Shaping a nanobody against an L7ae family protein

The starting design is a nanobody set against a largely helical face of a 50S ribosomal protein L7ae family protein from Mesoaciditogaceae, possibly one domain of it. All structures and binding outcomes here are computed predictions, not measurements.

Target: MEDRDASVHGRRVQRFMKEKDEKQILGMLGFAAKTGKIVLGQKALKSYITNFQSDKILIFASDRGESVDSLIKKCKSNNVPFVKLNCDKKTIGKAVGKAEVSAVGIIESTFVSGIKKIIYDDSTGGI

Starting nanobody: QVQLQESGGGLVQAGGSLRLSCAASGNPISDYNIGWYRQAPGKEREFVAAILPSGTILYADSVKGRFTISRDNAKNTVYLQMNSLKPEDTAVYYCASFDGDYWGQGTQVTVSS

Backbone model:
Amino acid sequence: MEDRDASVHGRRVQRFMKEKDEKQILGMLGFAAKTGKIVLGQKALKSYITNFQSDKILIFASDRGESVDSLIKKCKSNNVPFVKLNCDKKTIGKAVGKAEVSAVGIIESTFVSGIKKIIYDDSTGGI
Amino acid sequence: QVQLQESGGGLVQAGGSLRLSCAASGNPISDYNIGWYRQAPGKEREFVAAILPSGTILYADSVKGRFTISRDNAKNTVYLQMNSLKPEDTAVYYCASFDGDYWGQGTQVTVSS
């Protein structure tokens, strides 16, 4: 089923993700995780979406279960940007020092901004 | 696993410069995500700058325009050139990769006014 939520109500449209772009995002996740500047777990992520007052972004694995659909709906209703990666939850888990991670939020503005630039840049000419 | 050692810290007056080194042994440093972090007294450790294997570079907002990260593959070393230093840059500086939860002893930078 094709994802059609990327362009609703003035939200930025996620561009096609190259493998090198996903490696950069995973690297940024790792740097954030090194000082504990990530949010894991459904309860904490729901609060992050509604209550965290700084720049934010959620990152979802490709093989996420149905339980995270409520997080995507919450992102949409709260106008919180998110990205669905092509890599699986084991790959995201490795980047943040866990076995598997279906969804993760970031609380360090440097990495949020860096990831948004990768995701939301208009036509970057073959990057 | 790469082993990293920080050096180059010292005492410097505000407006001065220092260059920190993060020397790797064992494996090529270019294969790793290498980051600089710092911890001031009474504060949490914070991100400063990073260089990825691709050559992509990131800076914390507080150091943009003043600090430059670079990598010398022949010397297996990542550098942090710190210019226009301020007293608020005073901290222990650590370099790290993602390979574990280890933090070294770091290198002290003290910026006096």

Numbering runs sequentially along each chain, not by an antibody scheme. The binder's Asn33, Tyr37, Phe47 and Ala50 surround the target's Phe31. CDR2 meets target Gln24 and Met28, while CDR3 lies against target Gly27, Gly30 and Lys34. Framework Glu44 forms a salt bridge with target Lys37. Each variant changes the binder and is compared with the template, the best design so far.

Q: What follows from changing leucine 52 to phenylalanine and threonine 56 to leucine in CDR2, and glycine 100 to serine in CDR3?

A: The variant is a better predicted binder and becomes the template. Leu52 touched only target Gln24, whereas the ring also reaches Gly27 and Phe31. Leu56 trades a hydrogen bond to target Gln24 for packing, and Ser100 keeps the backbone hydrogen bond to target Lys34. Broader packing may help, but no change is isolated.

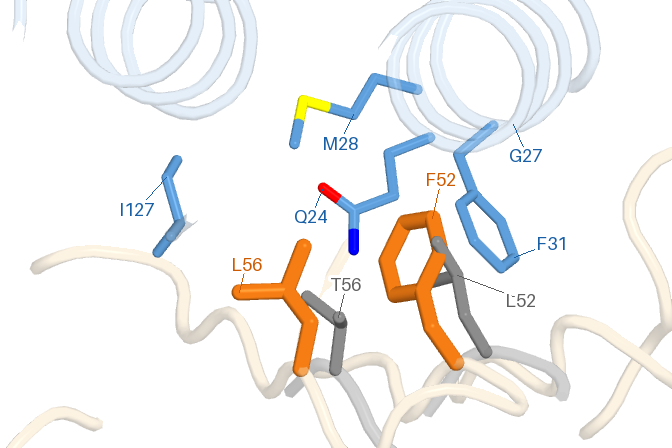
Leucine 52 to phenylalanine and threonine 56 to leucine near target Gln24, Gly27 and Phe31, with old side chains gray, new ones orange and target residues blue. Only one of the repeated predictions is pictured each time, with dashes for its possible hydrogen bonds; the text goes by what most predictions agree on, which may be fewer bonds.

Q: What about phenylalanine 52 to tyrosine, leucine 58 to phenylalanine and phenylalanine 98 to glutamine?

A: This is predicted to bind far worse, so the template stays. Tyr52 hydrogen-bonds to the target backbone at Gln24 and Met28 but leaves Gly27. Phe58, in CDR2, exchanges target Phe111 for Gly114 and Lys117. Gln98, in CDR3, loses target Gly30 and Ala95. The new hydrogen bonds apparently cannot offset the disturbed packing.

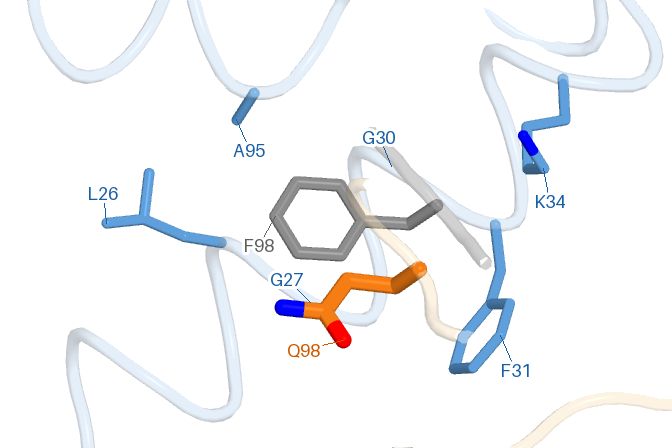
Phenylalanine 98 to glutamine near target Gly27, Gly30, Phe31 and Ala95.

Q: How does phenylalanine 52 to leucine fare with tyrosine 102 to isoleucine in CDR3?

A: It makes a much poorer predicted binder and is dropped. Leu52 loses target Gly27, while position 102 only grazes target Lys34 with either residue. Binder Phe98 gains packing and Asp101 a salt bridge with that lysine, but Ser100's hydrogen bond and Glu44's salt bridge disappear. The cost may lie in this wider rearrangement.

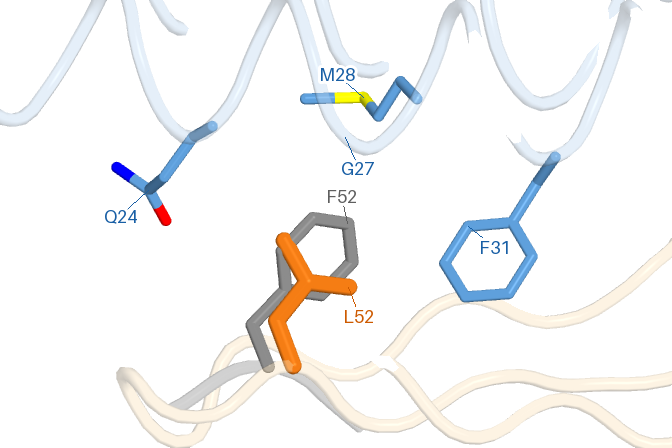
Phenylalanine 52 to leucine near target Gln24, Gly27 and Phe31.

Q: What does phenylalanine 98 to methionine do alone?

A: Predicted binding improves, and Met98 enters the template. Phe98 touched target Gly27, Gly30, Phe31 and Ala95; methionine keeps only the glycines. Glycines leave a helix backbone exposed, and a flexible chain may settle there more easily than a rigid ring, even with fewer contacts.

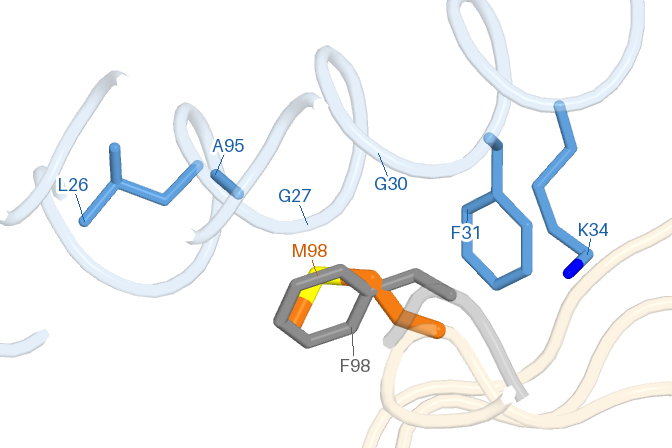
Phenylalanine 98 to methionine near target Gly27, Gly30, Phe31 and Ala95.

Q: And serine 100 to aspartate?

A: Predicted binding is about the same, and Ser100 stays. Both residues hydrogen-bond to target Lys34 through their backbone, and the added negative charge finds no salt bridge.

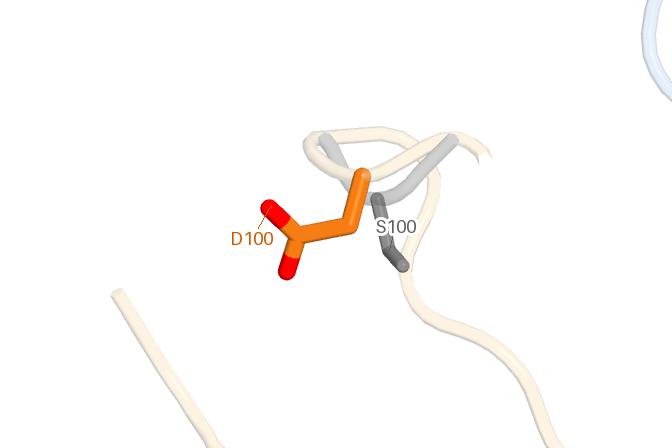
Serine 100 to aspartate, with no target residue close enough to be drawn.

Q: What comes of methionine 98 to serine with aspartate 101 to proline, both in CDR3?

A: The pair is predicted to bind better, and both are carried forward. Ser98 keeps the target glycines and adds Phe31. Pro101, like the aspartate, only brushes target Lys34, but binder Tyr102 gains a backbone hydrogen bond to it. A small residue may let the loop sit closer, and proline may steady it; their shares are unresolved.

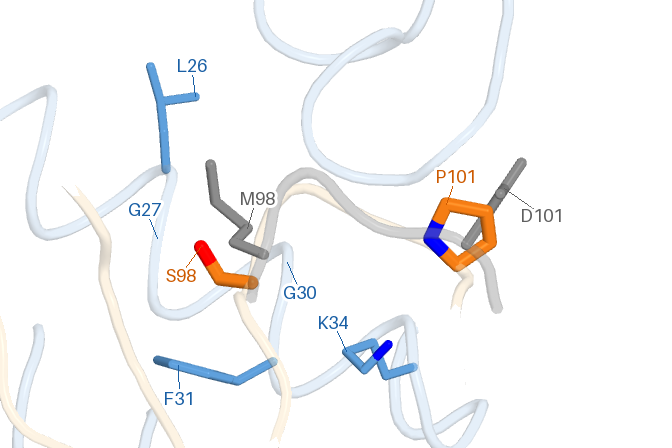
Methionine 98 to serine and aspartate 101 to proline near target Gly27, Gly30, Phe31 and Lys34.

Q: What if phenylalanine 52 to leucine is paired with proline 101 to arginine?

A: The prediction is essentially level, and the template stands. Leu52 keeps target Gln24 but gives up Gly27, Met28 and Phe31. Arg101 hardly meets target Lys34, and Tyr102's hydrogen bond goes. The contacts do not explain why these losses cost so little, but the ring appears dispensable in this combination.

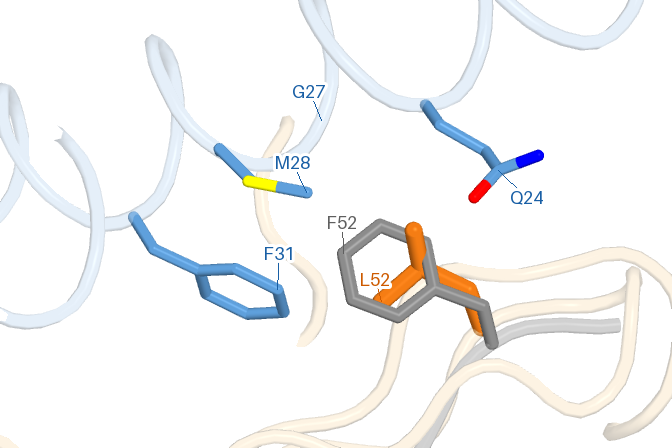
Phenylalanine 52 to leucine near target Gln24, Gly27, Met28 and Phe31.

Q: How do serine 54 to aspartate in CDR2 and serine 97 to methionine in CDR3 compare?

A: They leave predicted binding much as it was and are not kept. Asp54 retains serine's hydrogen bond to target Gln24 and adds packing on Lys20. Position 97 still only skims target Phe31 and Lys34, and binder Phe52 loses target Met28. Small gains and losses may cancel.

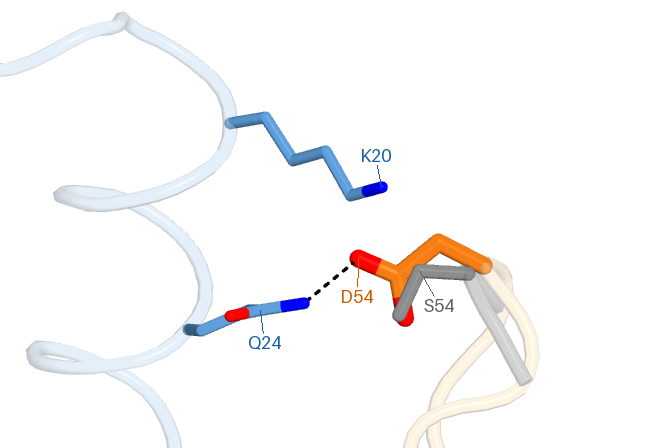
Serine 54 to aspartate near target Lys20 and Gln24.

Q: What about glycine 35 to proline in CDR1, with serine 54 to glutamine?

A: The result is a poorer predicted binder and is set aside. Pro35 presses on target Phe31, which glycine scarcely reached. Gln54 lies against target Lys20 and Gln24 without the hydrogen bond. Binder Tyr37, Phe52 and Ser98 lose packing on target Phe31, Met28 and Gly27 respectively, so proline may be crowding the site, though the missing bond could also matter.

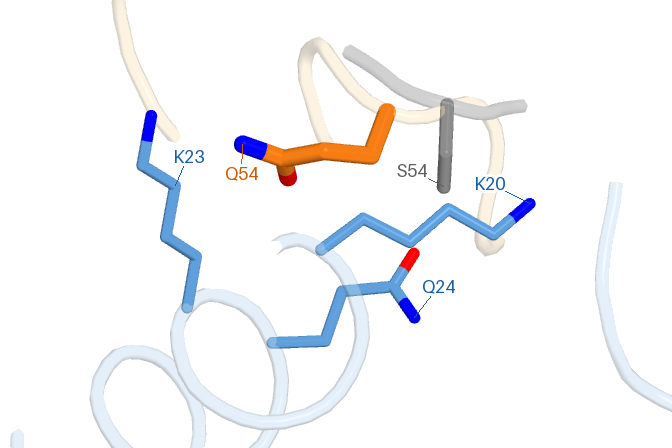
Serine 54 to glutamine near target Lys20, Lys23 and Gln24.

Q: What happens with tyrosine 102 to glycine?

A: Predicted binding holds about steady, and the template keeps Tyr102. The hydrogen bond to target Lys34 comes from the backbone and survives, suggesting that the ring contributes little.

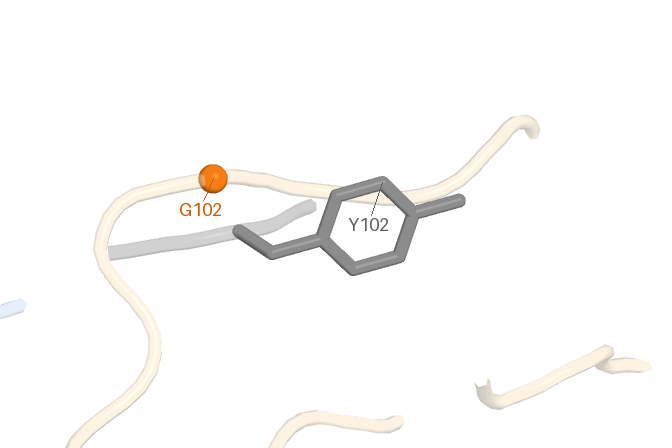
Tyrosine 102 to glycine, with no target residue near enough to appear.

Q: And isoleucine 29 to valine and aspartate 31 to arginine in CDR1, with proline 101 to aspartate?

A: This variant is predicted to bind about as well and is not adopted. Neither CDR1 position makes lasting target contact, before or after. Asp101 remains at the fringe of target Lys34, and Tyr102's hydrogen bond is lost, so neither that bond nor the proline seems essential.

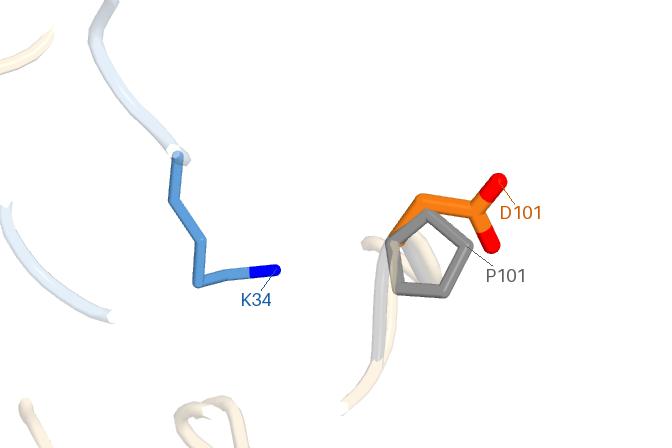
Proline 101 to aspartate near target Lys34.

Q: What follows from asparagine 33 to aspartate, phenylalanine 52 to leucine and serine 98 to phenylalanine?

A: Predicted binding is far worse, and the template is retained. Asp33, in CDR1, still packs on target Phe31, now placing a charge against its ring. Leu52 holds only target Gln24. Phe98 swaps target Phe31 for Ala95, and Tyr102's hydrogen bond disappears. Leu52 was tolerated once, so the new charge or the bulk at 98 is the likelier cause.

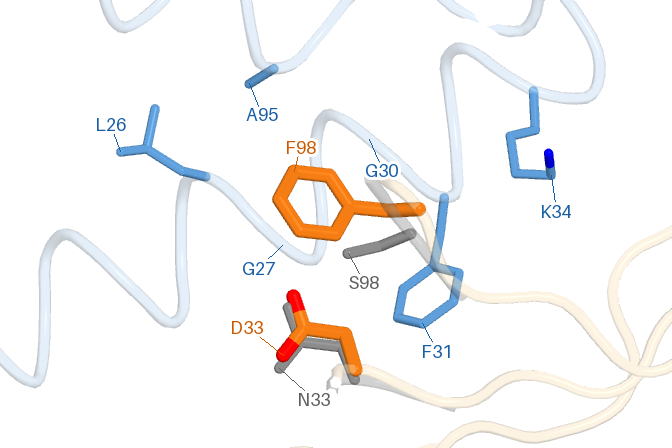
Serine 98 to phenylalanine and asparagine 33 to aspartate near target Gly27, Gly30, Phe31 and Ala95.

Q: How do asparagine 33 to histidine, leucine 56 to valine and leucine 58 to methionine fare?

A: Together they are predicted to bind worse, and none is kept. His33 adds target Gly27 to Phe31, and Met58 adds target Thr110 to Met28 and Phe111. The shorter Val56 nearly loses target Gln24. That retreat may matter, as may a poorer fit of the other two.

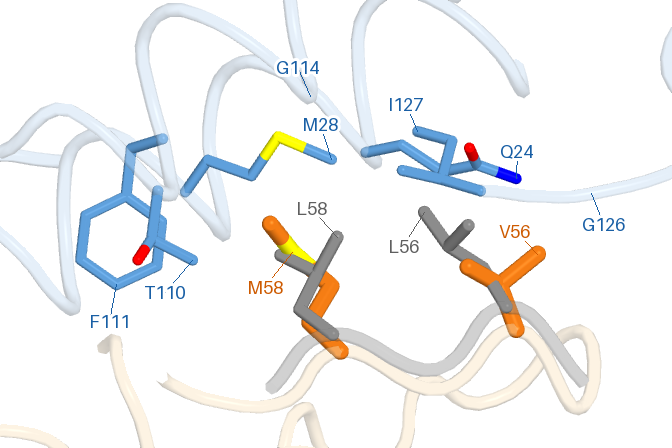
Leucine 58 to methionine and leucine 56 to valine near target Gln24, Met28, Thr110 and Phe111.

Q: What does serine 100 to threonine do?

A: It makes no real difference to the prediction, so serine remains. As with aspartate, the backbone hydrogen bond to target Lys34 persists, and the side chain seems secondary.

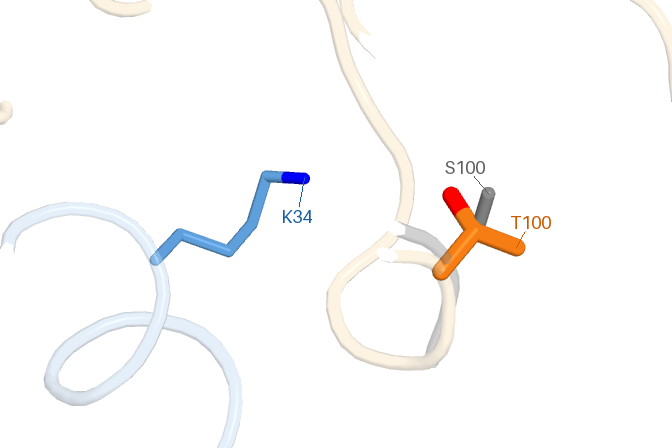
Serine 100 to threonine near target Lys34.

Q: What about alanine 50 to isoleucine in CDR2, with serine 98 to leucine?

A: The variant is a far poorer predicted binder and is discarded. Ile50 adds target Phe111 to Phe31, and Leu98 extends to target Lys34. Meanwhile binder Phe52 loses target Phe31, and Tyr37's packing and Tyr102's hydrogen bond on Lys34 vanish. The larger side chains may be displacing their neighbours.

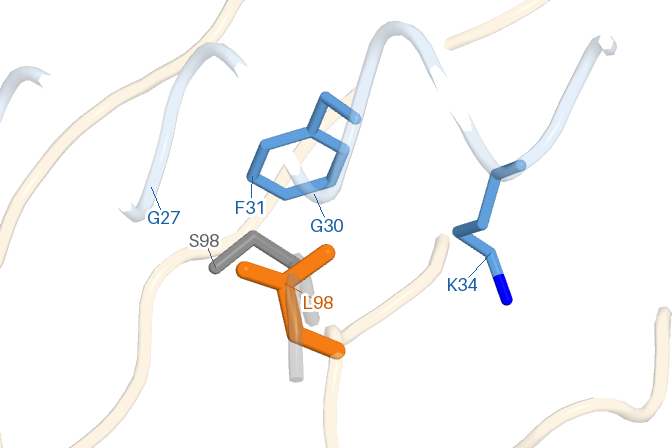
Serine 98 to leucine near target Gly27, Gly30, Phe31 and Lys34.

Q: And alanine 96 to serine with proline 101 to glutamine, both in CDR3?

A: Predicted binding is roughly unchanged, as is the template. Ser96 replaces packing on target Lys34 with a hydrogen bond, while Tyr102 loses its own, perhaps an even trade. Gln101 only grazes target Lys34 and Gly97.

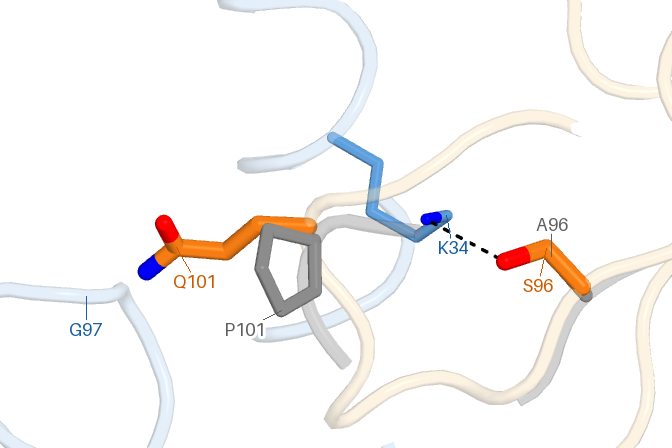
Alanine 96 to serine and proline 101 to glutamine near target Lys34 and Gly97.

The best design overall carries Phe52, Leu56, Ser98, Ser100 and Pro101. It is predicted to bind far better than the start, with a confidently modelled interface.

Final nanobody: QVQLQESGGGLVQAGGSLRLSCAASGNPISDYNIGWYRQAPGKEREFVAAIFPSGLILYADSVKGRFTISRDNAKNTVYLQMNSLKPEDTAVYYCASSDSPYWGQGTQVTVSS

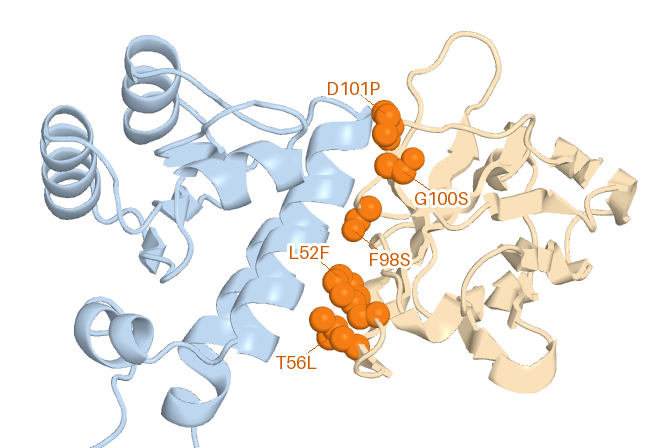
The whole final complex, target pale blue and binder pale orange, with side chains that differ from the start as orange spheres.

The predictions favor a close fit around target Phe31, with binder Tyr37 hydrogen-bonding to its backbone, Asn33 alongside and small residues at 35 and 50. Over target Gly27 and Gly30, position 98 does best as serine, with methionine preferred to phenylalanine. In CDR2, the favored set is Phe52 across the helix, though leucine can be tolerated, a short hydrogen-bonding residue at 54, Leu56 on target Gln24 and Leu58 on target Met28 and Phe111.

Target Lys34 is held by binder Tyr37, Ala96, Trp103 and the CDR3 backbone, leaving considerable side-chain freedom from 100 to 102. Binder Glu44 pairs with target Lys37, and Phe47 covers target Thr110 and Phe111; neither is varied here. The predictions mainly caution against added bulk or charge around target Phe31 and the neighbouring glycines, although those changes are tested only in combination.